# Design review: a nanobody against a Hymenobacter lipoprotein

The starting design is a 116-residue nanobody (VHH) that meets its target, a lipoprotein from Hymenobacter, mainly through CDR2, with support from CDR1, CDR3 and the framework. Every structure and binding outcome here is a computed prediction, and nothing has been measured.

Target sequence (possibly one domain of the protein): MEPEPAPADTQAAFEADFSLQHQQQAFLPGMTQPELTVRLEELKYTFCPEGLMCFVGPSAWPELNVTDAQGRTQRVVFTPFNAQRVPSTAWLDTTSVRANNRRYVFTYQRWQIVKPLGRGVYPGKSDFTLWFRINRIGK

Starting nanobody: QVQLQESGGGLVQPGGSLRLSCAASGDISNIRTLGWYRQSPGKQRELVATILYPGFPAHVYSVKGRFTISRENAKNAWYLQMNSLKPEDTGVYYCHAKDWDEDDSWGQGTQVTVSS

Residues are numbered sequentially along each chain, without an antibody numbering scheme.

Binder Tyr53 and Trp100 both lie against Lys44, in a target strand. Binder Arg32, Thr33 and Leu52 gather around the target's loop residue Tyr122. The end of CDR2 and the neighboring framework follow another target loop, from Gly51 to Val56.

## 1. His59Tyr

Binder His59, in CDR2, makes a backbone-to-backbone hydrogen bond with target Met53. After His59Tyr, the predicted affinity for the target is higher, and this variant becomes the running best.

Tyr59 keeps the bond and adds side-chain contact with target Met53 and Phe55, probably because its larger ring covers these hydrophobic residues better. Elsewhere, binder Asn30 gains a hydrogen bond to target Lys44, while binder Ala58 loses contact with target Leu52.

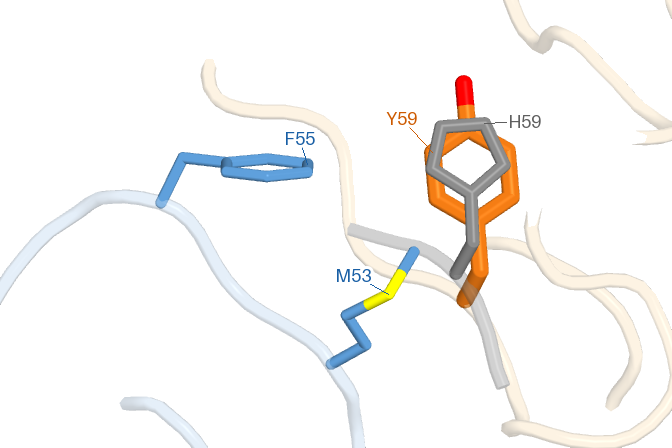
His59Tyr beside target Met53 and Phe55, with the old side chain gray, the new one orange and target residues blue. Throughout, dashed lines are the polar contacts of just the one model drawn; the description keeps to bonds found in a majority of the models.

## 2. Arg32Gln + Trp100Tyr

In CDR1, Arg32 hydrogen-bonds to target Tyr45 and the Pro123 backbone and rests against Tyr122. In CDR3, Trp100 touches target Lys44, Tyr45 and Lys125. Built from the running best, this variant is predicted to be a far weaker binder.

It has no reliable placement on the target. Both side chains shrink, and either could be responsible.

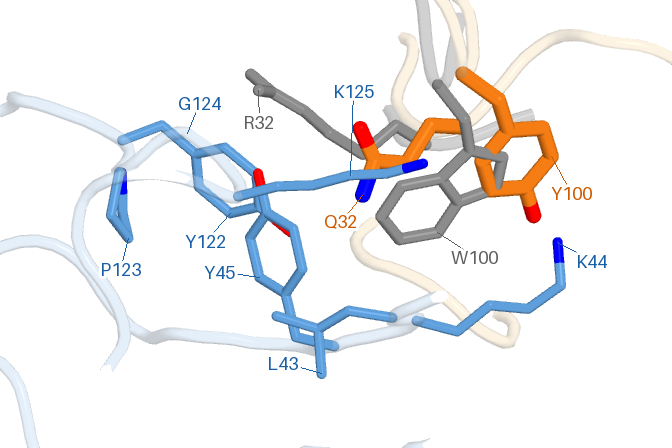
Arg32Gln + Trp100Tyr, with target residues including Lys44, Tyr45, Tyr122 and Lys125.

## 3. Tyr53Asn

CDR2's Tyr53 lies against target Lys44 and Trp61, and its backbone hydrogen-bonds to target Thr46. Following Tyr53Asn, modelled binding is greatly reduced.

The binding mode becomes uncertain. Asparagine can offer the same backbone bond, so the likely loss is the broad ring against the lysine's aliphatic stem and the tryptophan.

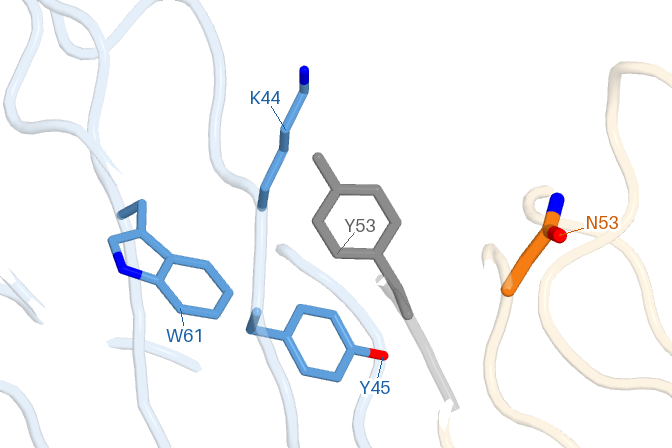
Tyr53Asn with target Lys44, Tyr45 and Trp61.

## 4. Asn30Tyr + Tyr59Leu

Asn30, in CDR1, hydrogen-bonds to target Lys44, and Tyr59 covers target Met53 and Phe55. Together, these substitutions sharply lower the predicted affinity.

No dependable complex emerges. The cause could be the loss of the small polar partner for Lys44, the loss of the ring at 59, or both.

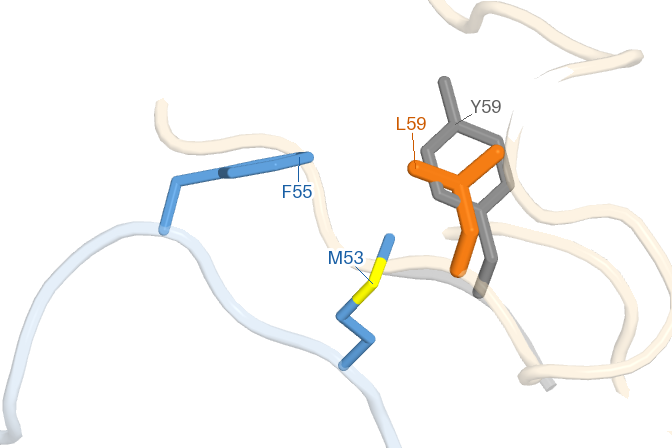
Tyr59Leu with target Met53 and Phe55.

## 5. Trp100Ala

Binder Trp100 spans Lys44 and Tyr45 in the target's strand and Lys125 in a helix. When Trp100Ala is introduced, the computed complex is much weaker.

The nanobody no longer settles convincingly on the target. An indole offers a wide face for lysine stems and their positive charges, which a methyl group presumably cannot replace.

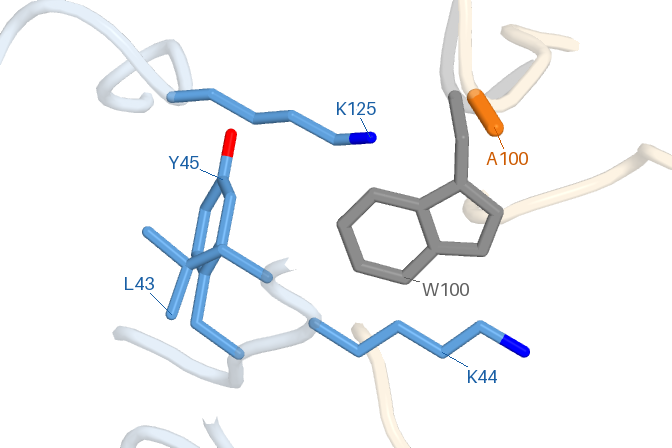
Trp100Ala laid onto the earlier design's pose, with target Leu43, Lys44, Tyr45 and Lys125.

## 6. Thr33Ser + Pro57Gly

CDR1's Thr33 touches target Tyr122, while CDR2's Pro57 only grazes target Met53, Cys54 and Phe55. After both substitutions, the expected affinity is far lower.

The docking is unresolved. Serine drops a methyl group near Tyr122 and glycine may loosen CDR2, but the two effects cannot be separated.

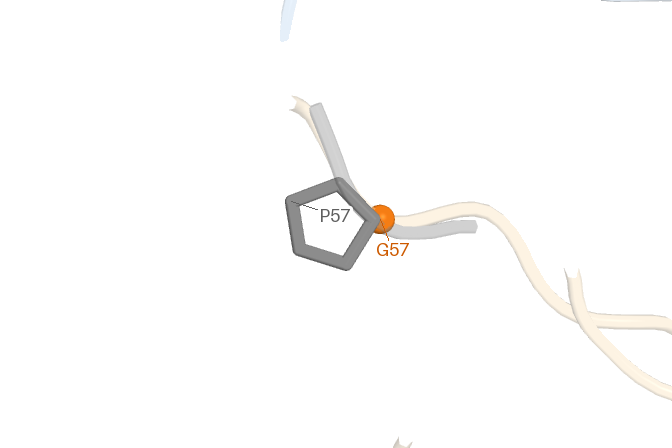
Pro57Gly, with no target residue close enough to be drawn.

## 7. Phe56Leu

Phe56, in CDR2, sits against target Thr46 and Val56. The Phe56Leu variant is predicted to bind much more weakly than the running best.

Its position on the target is uncertain. Leucine is still hydrophobic, so shape probably matters: a flat ring may fit these two branched residues better.

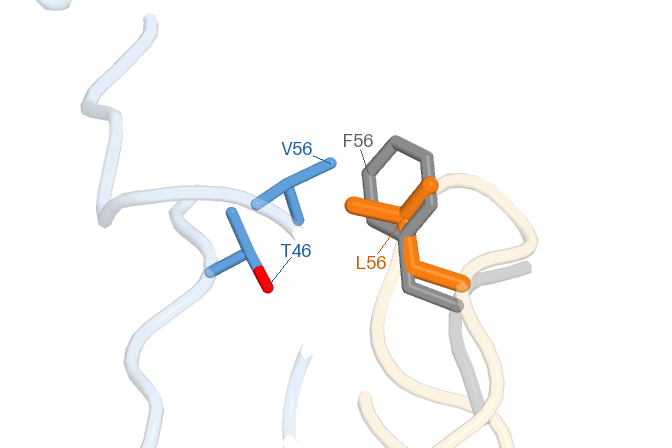
Phe56Leu with target Thr46 and Val56.

## 8. Ala58Pro + Tyr59Trp

In the running best, binder Ala58 touches target Cys54, and Tyr59 holds the backbone bond to target Met53. Following this pair of substitutions, predicted binding falls steeply.

No trustworthy arrangement is found. Proline could distort the backbone next to that bond, or tryptophan could be too bulky.

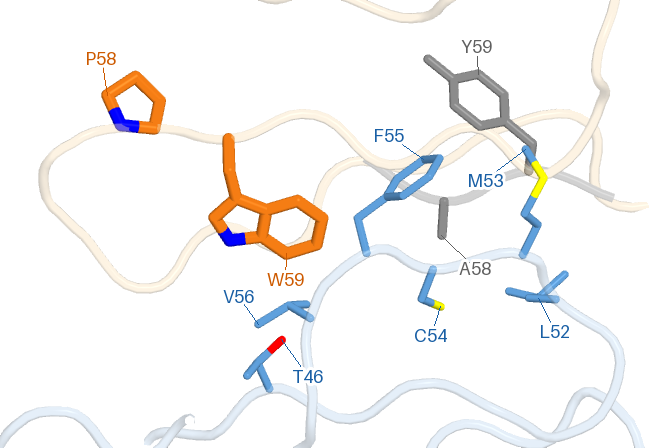
Ala58Pro + Tyr59Trp laid onto the earlier design's pose, with target Thr46 and Leu52 through Val56.

## 9. Arg32Ile + Trp100Gln

Binder Arg32 and Trp100 share target Tyr45, and also reach target Tyr122 and Lys125, respectively. Replacing both lowers the modelled affinity by a large margin.

The complex is poorly defined. Isoleucine cannot make side-chain hydrogen bonds, and glutamine lacks the indole. The result agrees with Trp100Ala without isolating either substitution.

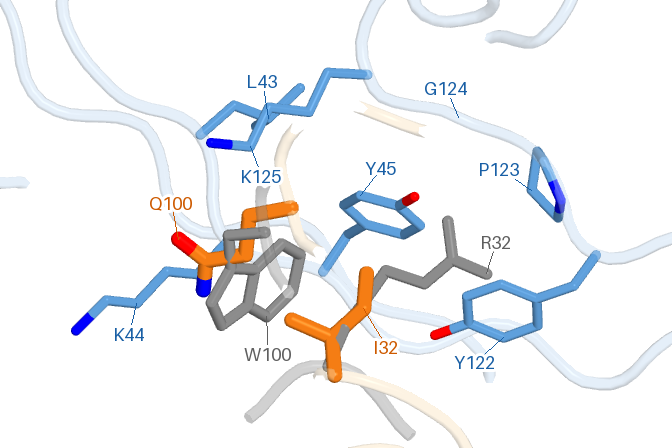
Arg32Ile + Trp100Gln, with target residues including Lys44, Tyr45, Tyr122 and Lys125.

## 10. Tyr53Phe + Tyr59His

Binder Tyr53 contacts target Lys44, Thr46 and Trp61, and Tyr59 contacts target Met53 and Phe55. When these substitutions are introduced, the predicted complex is far weaker.

It has no settled geometry. The starting design docks with His59 and differs from this variant only at 53, which casts suspicion on Phe53. The contacts do not explain why one hydroxyl would matter so much.

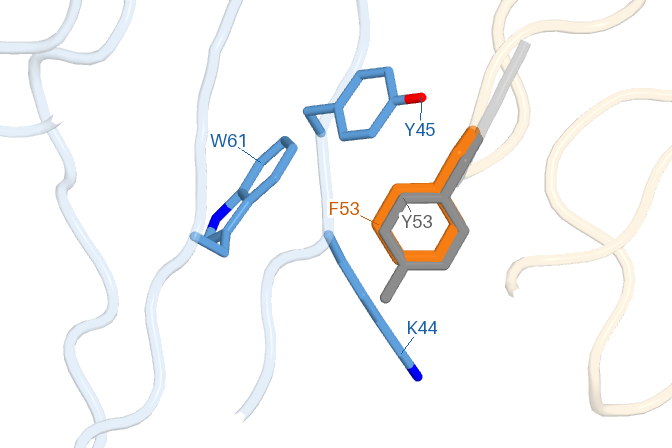
Tyr53Phe with target Lys44, Tyr45 and Trp61.

## 11. Thr50Ser + Phe56Tyr

In CDR2, Thr50 just brushes target Leu52, and Phe56 meets target Thr46 and Val56. After both substitutions, the computed affinity is much lower.

The nanobody cannot be placed reliably. The added hydroxyl may crowd position 56, or serine may support CDR2 less well.

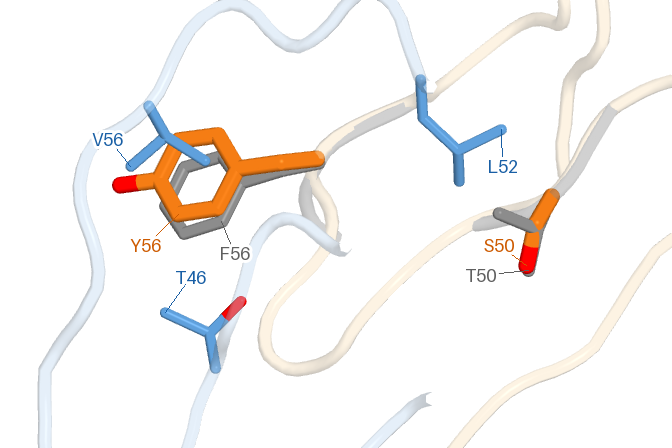
Thr50Ser + Phe56Tyr laid onto the earlier design's pose, with target Thr46, Leu52 and Val56.

## 12. Asn30Trp + Tyr59Phe

Binder Asn30 bonds to target Lys44, while Tyr59 lies over target Met53 and Phe55. This variant of the running best is expected to be a far weaker binder.

No convincing interface forms. Phenylalanine preserves the ring, so bulk at 30 is a plausible cause, though neither substitution is tested alone.

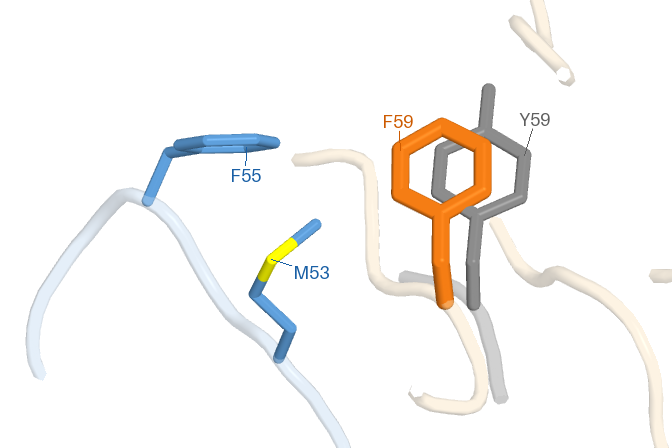
Tyr59Phe with target Met53 and Phe55.

## 13. Tyr53Thr + Ala58Leu

Binder Tyr53 bridges target Lys44 and Trp61, and Ala58 sits against target Cys54. Following the two substitutions, modelled binding is severely reduced.

The orientation on the target is uncertain. Threonine removes the ring, as asparagine does, but leucine could also crowd the target loop.

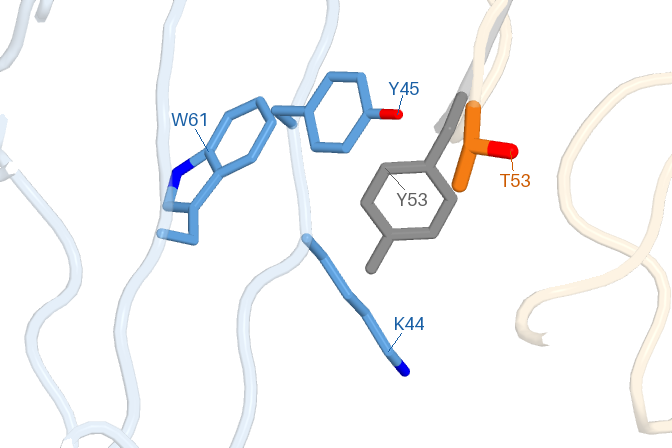
Tyr53Thr laid onto the earlier design's pose, with target Lys44, Tyr45 and Trp61.

## 14. Tyr53Trp

Binder Tyr53 combines ring contact at target Lys44 and Trp61 with a backbone bond to Thr46. Tyr53Trp leaves the predicted affinity about the same, so the running best keeps tyrosine.

Trp53 retains these contacts and also reaches target Tyr45, while binder Leu52 gains contact with target Thr46. The extra contact brings no clear benefit. Tyrosine and tryptophan are both large aromatics with a polar group, which may be what this position needs.

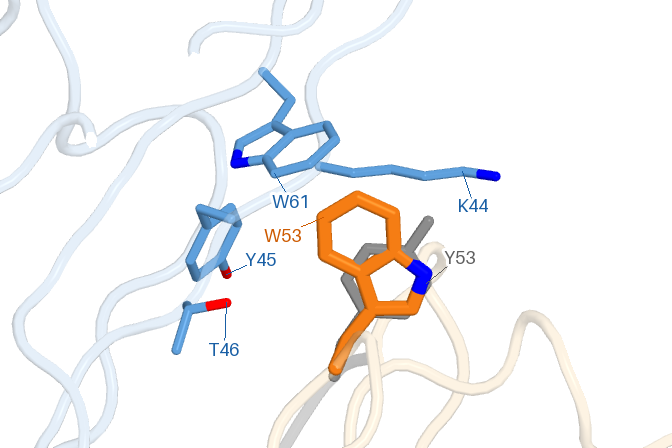
Tyr53Trp with target Lys44, Tyr45, Thr46 and Trp61.

## 15. Arg32Gln + Leu52Phe

Binder Arg32 bonds to target Tyr45 and the Pro123 backbone, and both it and CDR2's Leu52 touch target Tyr122. When the two substitutions are introduced, the predicted complex is tighter, and this becomes the running best.

Gln32 keeps the Tyr45 bond and Tyr122 contact but loses the Pro123 bond. Phe52 reaches target Pro49 and Leu52 as well as Tyr122, and binder Pro57 now rests against target Phe55. Better filling of a hydrophobic patch is a plausible reason, though the credit belongs to the pair. Since Gln32 is tolerated here, Trp100Tyr becomes the likelier problem in variant 2.

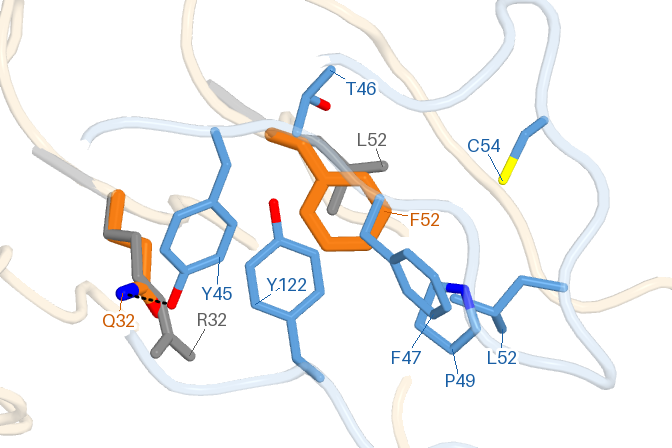
Arg32Gln + Leu52Phe, with target residues including Tyr45, Pro49, Leu52 and Tyr122.

## 16. Ile31Ser + Phe56His

CDR1's Ile31 has no consistent target contact, while Phe56 touches target Thr46 and Val56. After both substitutions, the predicted affinity is higher, and both are carried forward.

Ser31 also makes no lasting contact, and His56 has the same partners as phenylalanine, so the contacts do not explain the gain. Histidine preserves a flat ring and serine may change how CDR1 sits, but neither effect is isolated.

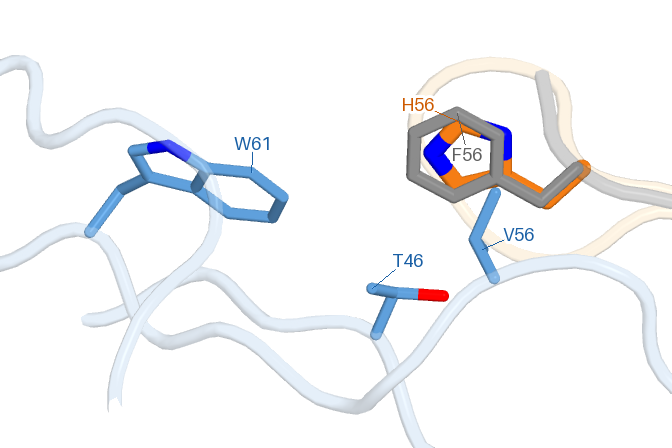
Phe56His with target Thr46, Val56 and Trp61.

## The final design and what this target wants

Variant 16 is the overall best, carrying Ile31Ser + Arg32Gln + Leu52Phe + Phe56His + His59Tyr. It is predicted to bind far better than the starting design, though its modelled interface is only moderately confident.

Final nanobody: QVQLQESGGGLVQPGGSLRLSCAASGDISNSQTLGWYRQSPGKQRELVATIFYPGHPAYVYSVKGRFTISRENAKNAWYLQMNSLKPEDTGVYYCHAKDWDEDDSWGQGTQVTVSS

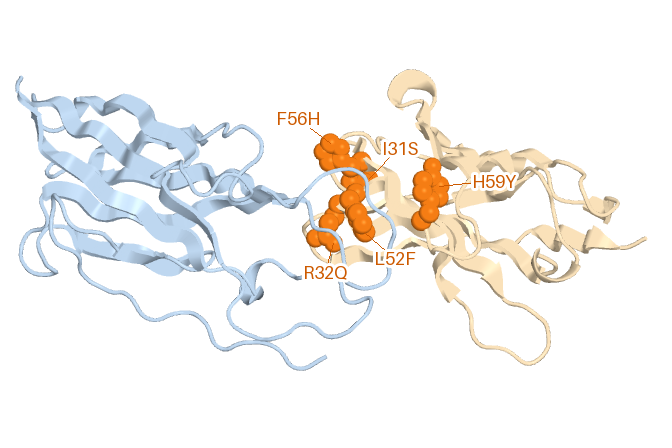
The whole final complex, with the target pale blue, the binder pale orange and side chains that differ from the start as orange spheres.

The predictions favor aromatic side chains across this site. The firmest evidence, from single substitutions, supports tryptophan at binder position 100 against target Lys44, Tyr45 and Lys125, and tyrosine or tryptophan at 53 against target Lys44 and Trp61. It also supports tyrosine at 59 over target Met53 and Phe55, and a ring at 56 against target Thr46 and Val56.

Paired substitutions favor histidine at 56 together with serine at 31. They also favor phenylalanine at 52, among target Pro49, Leu52 and Tyr122, together with glutamine at 32, which preserves the hydrogen bond to target Tyr45. The best model retains backbone bonds from binder positions 53 and 59 to target Thr46 and Met53, and the bond from binder Asn30 to target Lys44.

The predictions argue most clearly against giving up the rings at 53, 56 or 100. Phenylalanine at 53, tyrosine at 56, bulk at 30 or 58, glycine at 57 and proline at 58 also warrant caution, although each appears only alongside another substitution.